# Fitting a nanobody to the histidine utilization repressor

A site that mixes greasy and charged side chains poses two chemical problems at once. A binder has to cover the nonpolar surface closely while offering partners to the polar groups it takes out of water. On the histidine utilization repressor, our site combines valine, leucine and phenylalanine on strands with loops bearing acidic and polar residues.

Target sequence: MWTVTSVAIDESDVASLYRARGHESAPAYQRVKNLIAEQIVSGRWPEGDQLPSENQLVNSLGLSRMTVNRALRELSADGLVVRLMGVGTFVAERKVSSALFEVRNIADEVTHRGHRHRSEVDFLRAEPAEAIIAHQLGVPEGSPVFHSRVVHFEDDLAIQVEDRHVSPEIAPEYLDQDFTAQTPNNYLMSVAPLGRGEHVVESVLATADECRLLGIGEAEPCLLIHRRTWSEGRLVSTARLVHPGSRYRLEGTFETQ

Starting nanobody: QVQLVESGGGLVQAGDSLRLSCAASGRLSGLLVMGWFRQAPGKERERVASITLRSGSTDYADSVKGRFTISRDNAKRTLYLQMNTLKPEDTAVYYCAAFTWSAQAYWGQGTQVTVSS

Folding the sequences together gives this model.
């Protein structure tokens, strides 16, 4: 039996959002397009929700049908909405359909699965950047960098060793944080909002220290995610994220024609 | 890889009620919205009602609002259309349809509804 409380996107809410952009010098179709895109990208309008009809938007916004149609057509071309002729317009499935294209908080992944997350901090310190780290962070060799190593657990089983170097300029208070109370990713997002992310995924054998921290044998295949993140064009961190292959998988779902 | 089979059509008198069923099979997890459409002789197919699969939000053609109700039973994988206070103008072949996130459409074979005055 279906007992869901459905919440449709209301044309009066769209009208209010449009009026909030009335100071913009952009053409009307662009302002409509921008307001809708902002709600979708922010997650305030979840994927699969139905937008008001063209007629409802024309009436509520006081705009021409051509203006509204152009905005919806361009949003569809950008992959933000799905237009189904004779049915309606819907928020599209997320453009990033693979974990490869998302910077996810491991604690959120665990709790989303209905399990308990906890972490243990191996160390958290400042140190001079060796050549490889300096290159990865775009700083001179020998520059001070912050270095943390955190082990993440799902229901008392170690699933990830997070070995991260962080820019002191971007996150000067990184060493003051309690990473048993929040993840480094969560903290960094709060002080340096994500602008760009880079993932490289490899199959590896863990180092001796990583095997000890994860409680695995030296021959256990592991999934490595090497992640770099930027905020406002500046490098924030570079991380080695190691997962036992028996305990973790990287999954995504996509549709084909 | 979605198959839709309608049932429940027939001949009824004006004012009567009728419930259509659409049994769905195959890969339903990739569907965005399902709905009922109808096509009267000499007219184009038109949407009657639709329901989004994630939120359950419904939408109706103006001509059927207040008379028709779309619903879904997830356990039985069945879409319903309850049609009350039927009018001769509701006479049409009624089709079940399902649409994917990529706008691919699947259609049933249709079921005839005839409303006599």

Every structure and effect described here comes from a prediction model, not from measurement, and may not reflect real binding. Residues are numbered sequentially along each chain, not by an antibody scheme.

At the start, the binder's Leu32 and Val33 in CDR1 and Thr52 in CDR2 rest on target Phe90, while framework residues Phe37 and Arg47 lie against target Val87. Each mutant is compared with its parent, the best design so far.

## Glycine 56 to phenylalanine, phenylalanine 99 to leucine

Is there any binding benefit from this pair?

Prediction: None. It is a liability.

In CDR3, Phe99 covers target Leu84 and Val87, but the smaller leucine reaches only Leu84. In CDR2, Gly56 grazes target Ser6, and its replacement finds no steady partner. The pose shifts, and binder Ser55 gains a hydrogen bond to target Asp49. Lost nonpolar cover is a plausible cost, though neither substitution is tested alone.

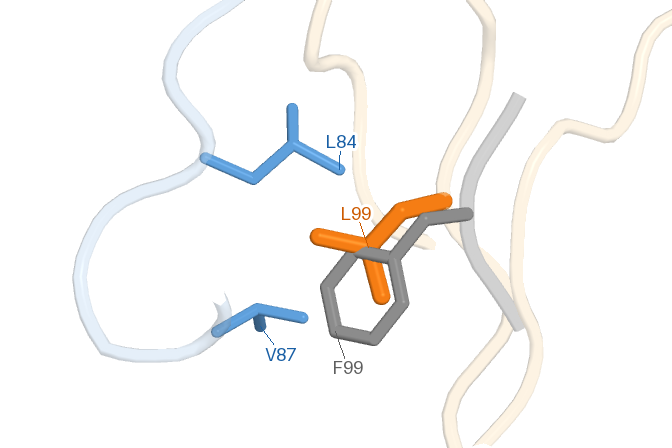
Phenylalanine 99 to leucine beside target Leu84 and Val87, with the old side chain gray, the new one orange and target residues blue. Here and below, any dashes link polar atoms that lie close in one sampled model; the text follows the consensus of the predictions, so the two can differ.

## Leucine 53 to methionine

Will this mutant bind the target worse?

Prediction: No, better.

Neither side chain at this CDR2 position makes steady contact with the target, so the effect is probably indirect. The pose shifts: binder Arg54, already paired with target Glu47, adds a salt bridge to Glu93, while binder Val33 leaves target Val87. Flexible methionine may let the loop settle differently. This mutant becomes the parent.

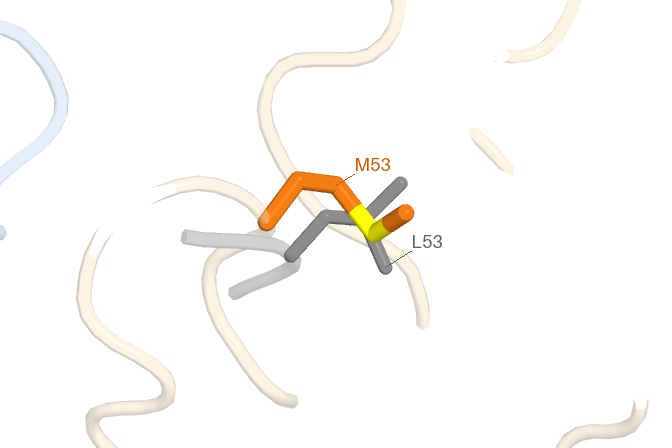
Leucine 53 to methionine, with no target residue close enough to be drawn.

## Threonine 52 to isoleucine, glycine 56 to isoleucine

Is this pair affinity-enhancing, affinity-reducing or affinity-neutral?

Prediction: Affinity-reducing.

Ile52 lies on target Phe90 just as threonine does, and Ile56 only brushes target Thr3 and Thr5. Binder Val33 regains target Val87, but binder Asp59 loses its hydrogen bond to target Gln50. The added bulk in CDR2 seems to buy little packing at the expense of a polar contact.

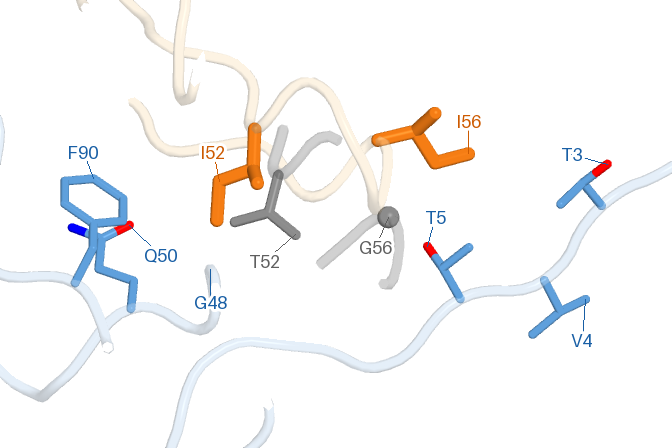
Threonine 52 to isoleucine and glycine 56 to isoleucine, with target Thr3, Thr5, Gln50 and Phe90.

## Serine 55 to glutamine

Is this substitution worth making?

Prediction: Not for binding, where no change is expected.

Ser55 in CDR2 hydrogen-bonds to target Asp49 and, through its backbone, to target Ser6. The longer glutamine merely grazes both. Such bonds may be worth little here, perhaps because water can replace them. The parent keeps serine.

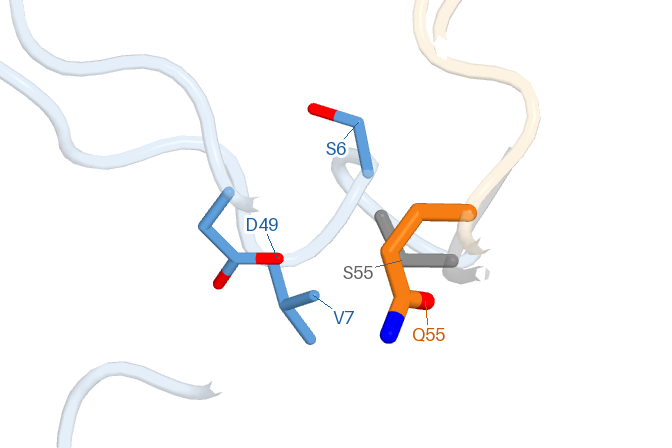
Serine 55 to glutamine beside target Ser6, Val7 and Asp49.

## Valine 33 to isoleucine

Does binding gain anything from isoleucine here?

Prediction: No, it suffers.

Val33 sits against target Phe90. Isoleucine, one carbon larger, keeps that contact and also reaches target Val87. The contacts alone do not explain the loss, although a tight space could make the extra carbon awkward.

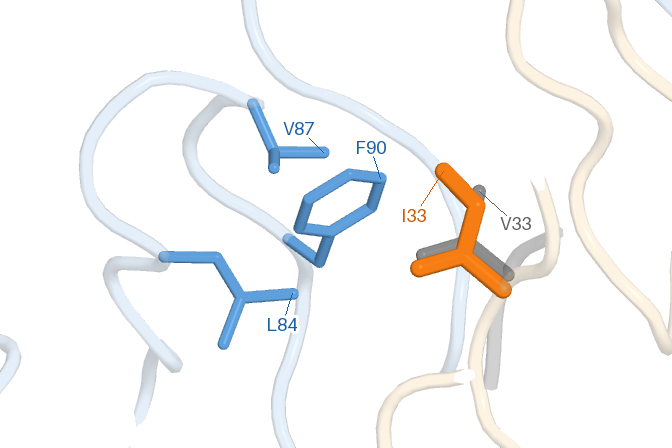
Valine 33 to isoleucine among target Leu84, Val87 and Phe90.

## Glycine 56 to alanine

Will this mutant bind less well than its parent?

Prediction: No, about equally.

Gly56 skims target Val4 and Ser6, and alanine has no steady contact. The loop evidently tolerates a methyl group, although that says little about the much larger residues tried earlier. Glycine stays.

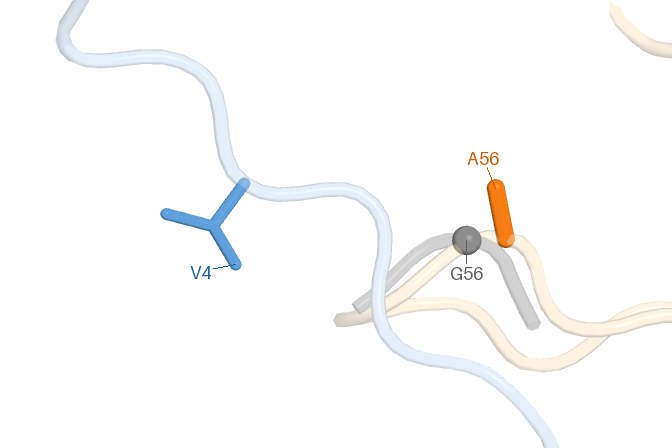
Glycine 56 to alanine near target Val4.

## Serine 50 to glutamine, alanine 103 to phenylalanine

Does this pair enhance affinity, reduce it or leave it alone?

Prediction: Strongly affinity-reducing.

Both small residues hardly touch the target. The binder's new Gln50, in CDR2, hydrogen-bonds to the target's own Gln50 and to the backbone of target Val87, against which it also packs. Phe103 in CDR3 meets target Val82 and Leu84.

The pose shifts, however. Binder Arg54 settles against target Glu47, but binder Leu32 loses target Val82 and binder Phe37 loses target Val87. One or both larger side chains may be displacing existing packing.

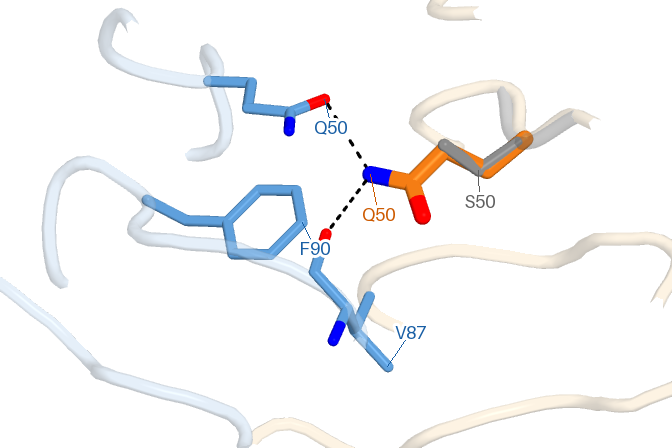
Serine 50 to glutamine with target Gln50, Val87 and Phe90, the old binder laid onto the new pose.

## Tryptophan 101 to lysine

Is lysine worth trying at this CDR3 position?

Prediction: Probably not, as binding is expected to fall sharply.

Trp101 spreads across target Glu47, Gly48, Ala92 and Glu93. A positive charge might seem suited to those glutamates, yet lysine keeps only the packing against Glu93. The pose shifts, and binder Arg54 trades both salt bridges for contacts with target Pro46 and the Glu47 backbone. Binder Val33 also regains target Val87. A slim, flexible chain apparently cannot replace a broad ring.

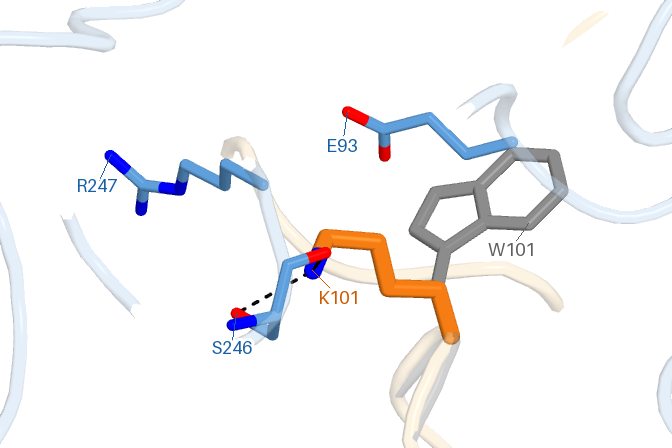
Tryptophan 101 to lysine with target Glu93, Ser246 and Arg247, the old binder laid onto the new pose.

## Valine 33 to alanine

Is there any binding benefit from alanine?

Prediction: None. Binding weakens.

Alanine only brushes target Leu84 and Phe90, giving up valine's packing on the ring. In the shifted pose, binder Leu32 reaches target Leu84 and binder Arg47 engages target Gly86, but binder Arg54 loses its salt bridge to Glu93. With both a larger and a smaller residue faring worse, position 33 appears sensitive to size.

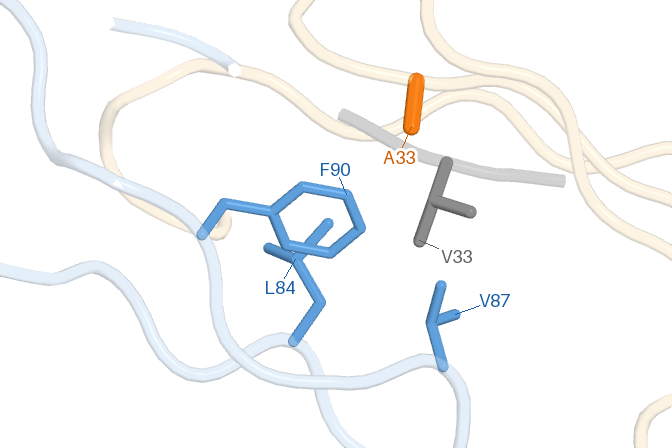
Valine 33 to alanine among target Leu84, Val87 and Phe90.

## Threonine 52 to leucine, serine 57 to glutamate

Is this double mutant going to bind worse?

Prediction: Yes, much worse.

Leu52 maintains the contact with target Phe90. Ser57 in CDR2 hydrogen-bonds with target Ser6 and the Ala8 backbone, whereas glutamate scarcely touches either. The pose shifts and CDR1 loosens: Leu32 leaves target Gly48 and Val82, and Val33 moves from target Phe90 to Val87. Repulsion between glutamate and target Asp49 could contribute, as could crowding by leucine, but the two cannot be separated.

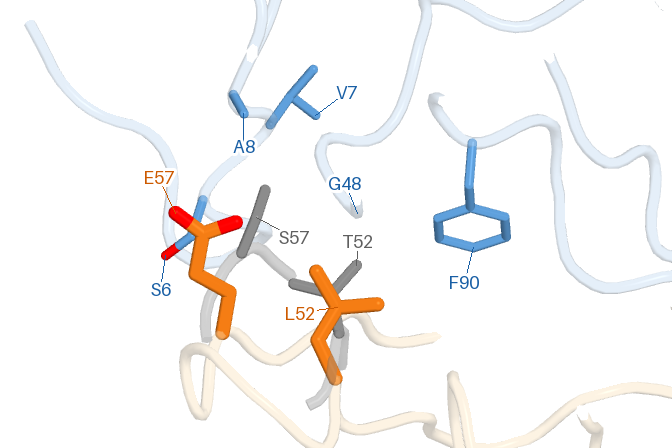
Threonine 52 to leucine and serine 57 to glutamate, with target Ser6, Ala8, Gly48 and Phe90.

## Arginine 54 to lysine, aspartate 59 to serine

How would you class this pair: affinity-enhancing, affinity-reducing or affinity-neutral?

Prediction: Affinity-neutral.

Arginine bridges target Glu47 and Glu93, while lysine pairs with Glu47 alone. Ser59 gives up aspartate's hydrogen bond and packing with target Gln50. Both lost bonds seem dispensable, which cautions against using them alone to explain earlier outcomes. The parent is unchanged.

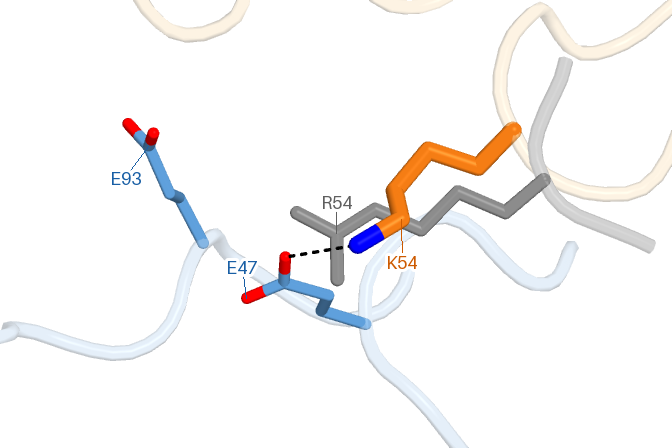
Arginine 54 to lysine beside target Glu47 and Glu93.

## Serine 50 to isoleucine, serine 57 to arginine

Are these substitutions worth making?

Prediction: Probably, yes. A gain in binding is expected.

Where Ser50 barely reaches target Gln50, isoleucine packs against target Val87 and Phe90, matching nonpolar surface with nonpolar surface. Arg57 gives up serine's bond to the Ala8 backbone, but hydrogen-bonds to the side chain and backbone of target Ser6. It also lies along Ser6, Ala8 and Asp49, forming a salt bridge with the aspartate. Binder Arg47 gains a hydrogen bond to the target's Val87 backbone.

Either substitution, or both, could supply the gain. This mutant becomes the parent.

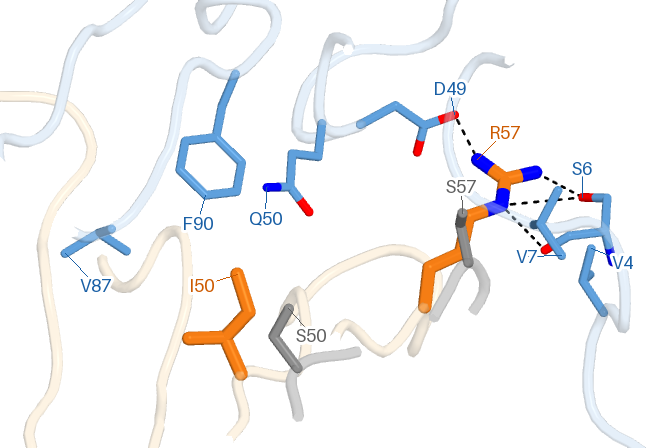
Serine 50 to isoleucine and serine 57 to arginine, with target Ser6, Asp49, Val87 and Phe90.

## Valine 33 to arginine

Does arginine here bring any binding benefit?

Prediction: None. It is a severe liability.

Valine rests on target Phe90, but the arginine mutant cannot be placed on the target with confidence, so its contacts are unknown. A long, charged side chain probably fits badly into a snug nonpolar space.

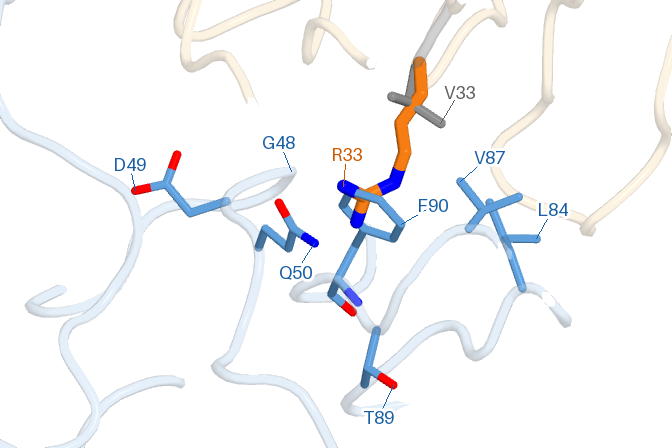
Valine 33 to arginine with target Leu84, Val87 and Phe90, the mutant laid onto the parent's pose.

## Tryptophan 101 to phenylalanine

Will the smaller ring make binding worse?

Prediction: No, it stays about the same.

Although the pose shifts, phenylalanine covers the same target residues: Glu47, Gly48, Ala92 and Glu93. Set beside the lysine mutant, this suggests that a flat aromatic face matters more than tryptophan itself. The parent retains tryptophan.

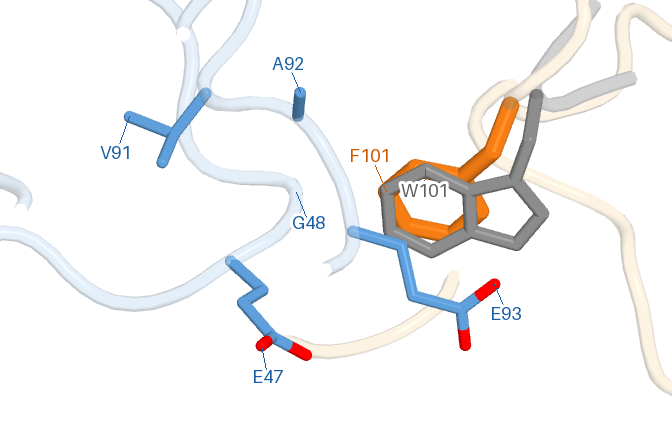
Tryptophan 101 to phenylalanine against target Glu47, Gly48, Ala92 and Glu93.

## Isoleucine 50 to serine, tryptophan 101 to phenylalanine

Is this combination affinity-enhancing, affinity-reducing or affinity-neutral?

Prediction: Affinity-reducing.

Serine loses isoleucine's packing on target Val87 and Phe90 and makes no steady contact. The pose shifts, binder Arg47 loses its bond to the Val87 backbone, and Phe101 keeps target Gly48, Ala92 and Glu93 but misses Glu47. Since phenylalanine alone is neutral, the loss points to Ile50 as a real contributor in the model.

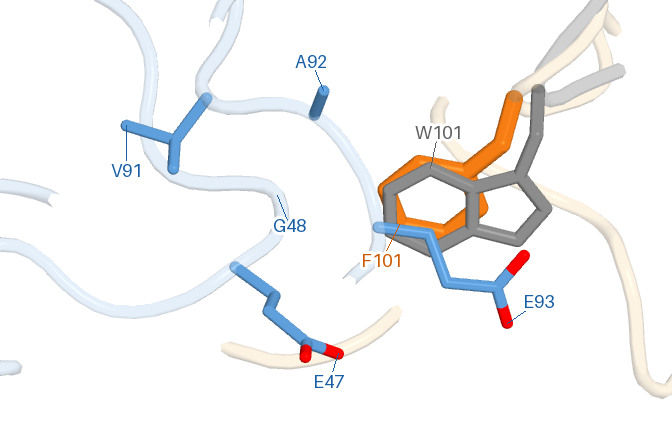
Tryptophan 101 to phenylalanine in the double mutant, with target Glu47, Gly48, Ala92 and Glu93.

## What this target asks of a binder

The best design carries leucine 53 to methionine, serine 50 to isoleucine and serine 57 to arginine. It has a confidently modelled interface and is predicted to bind better than the starting nanobody.

Final nanobody: QVQLVESGGGLVQAGDSLRLSCAASGRLSGLLVMGWFRQAPGKERERVAIITMRSGRTDYADSVKGRFTISRDNAKRTLYLQMNTLKPEDTAVYYCAAFTWSAQAYWGQGTQVTVSS

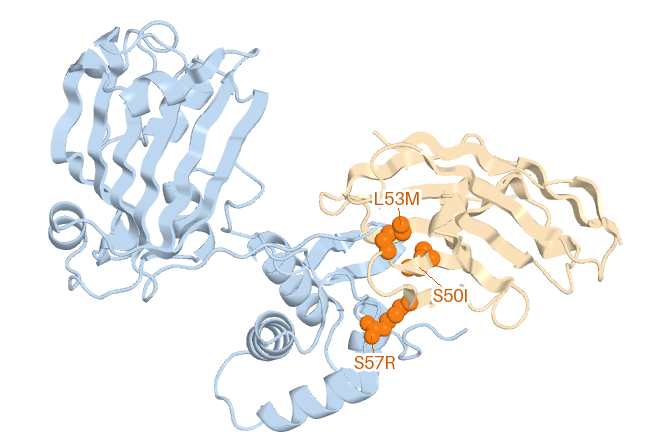
The final complex, with the target pale blue, the binder pale orange and side chains that differ from the start as orange spheres.

The predictions favor close nonpolar cover of target Val82, Leu84, Val87 and Phe90, supplied by binder Leu32, Val33, Phe37, Ile50, Thr52 and Phe99. Position 33 does best as valine, position 50 benefits from isoleucine, and position 101 needs an aromatic ring across the target's loops.

Around that core, the favored design places positive charges near acids: binder position 54 by target Glu47, and Arg57 by target Asp49, although Arg57 is never tested alone. Met53 appears to help indirectly, and the hydrogen bonds from binder positions 55 and 59 seem expendable.

The predictions argue against resizing or charging position 33 and against replacing the ring at 101 with lysine. On weaker evidence from paired substitutions, they also discourage extra bulk at 52, 56 and 103, glutamine at 50, glutamate at 57 and leucine at 99. A new contact is most promising when the existing packing survives it.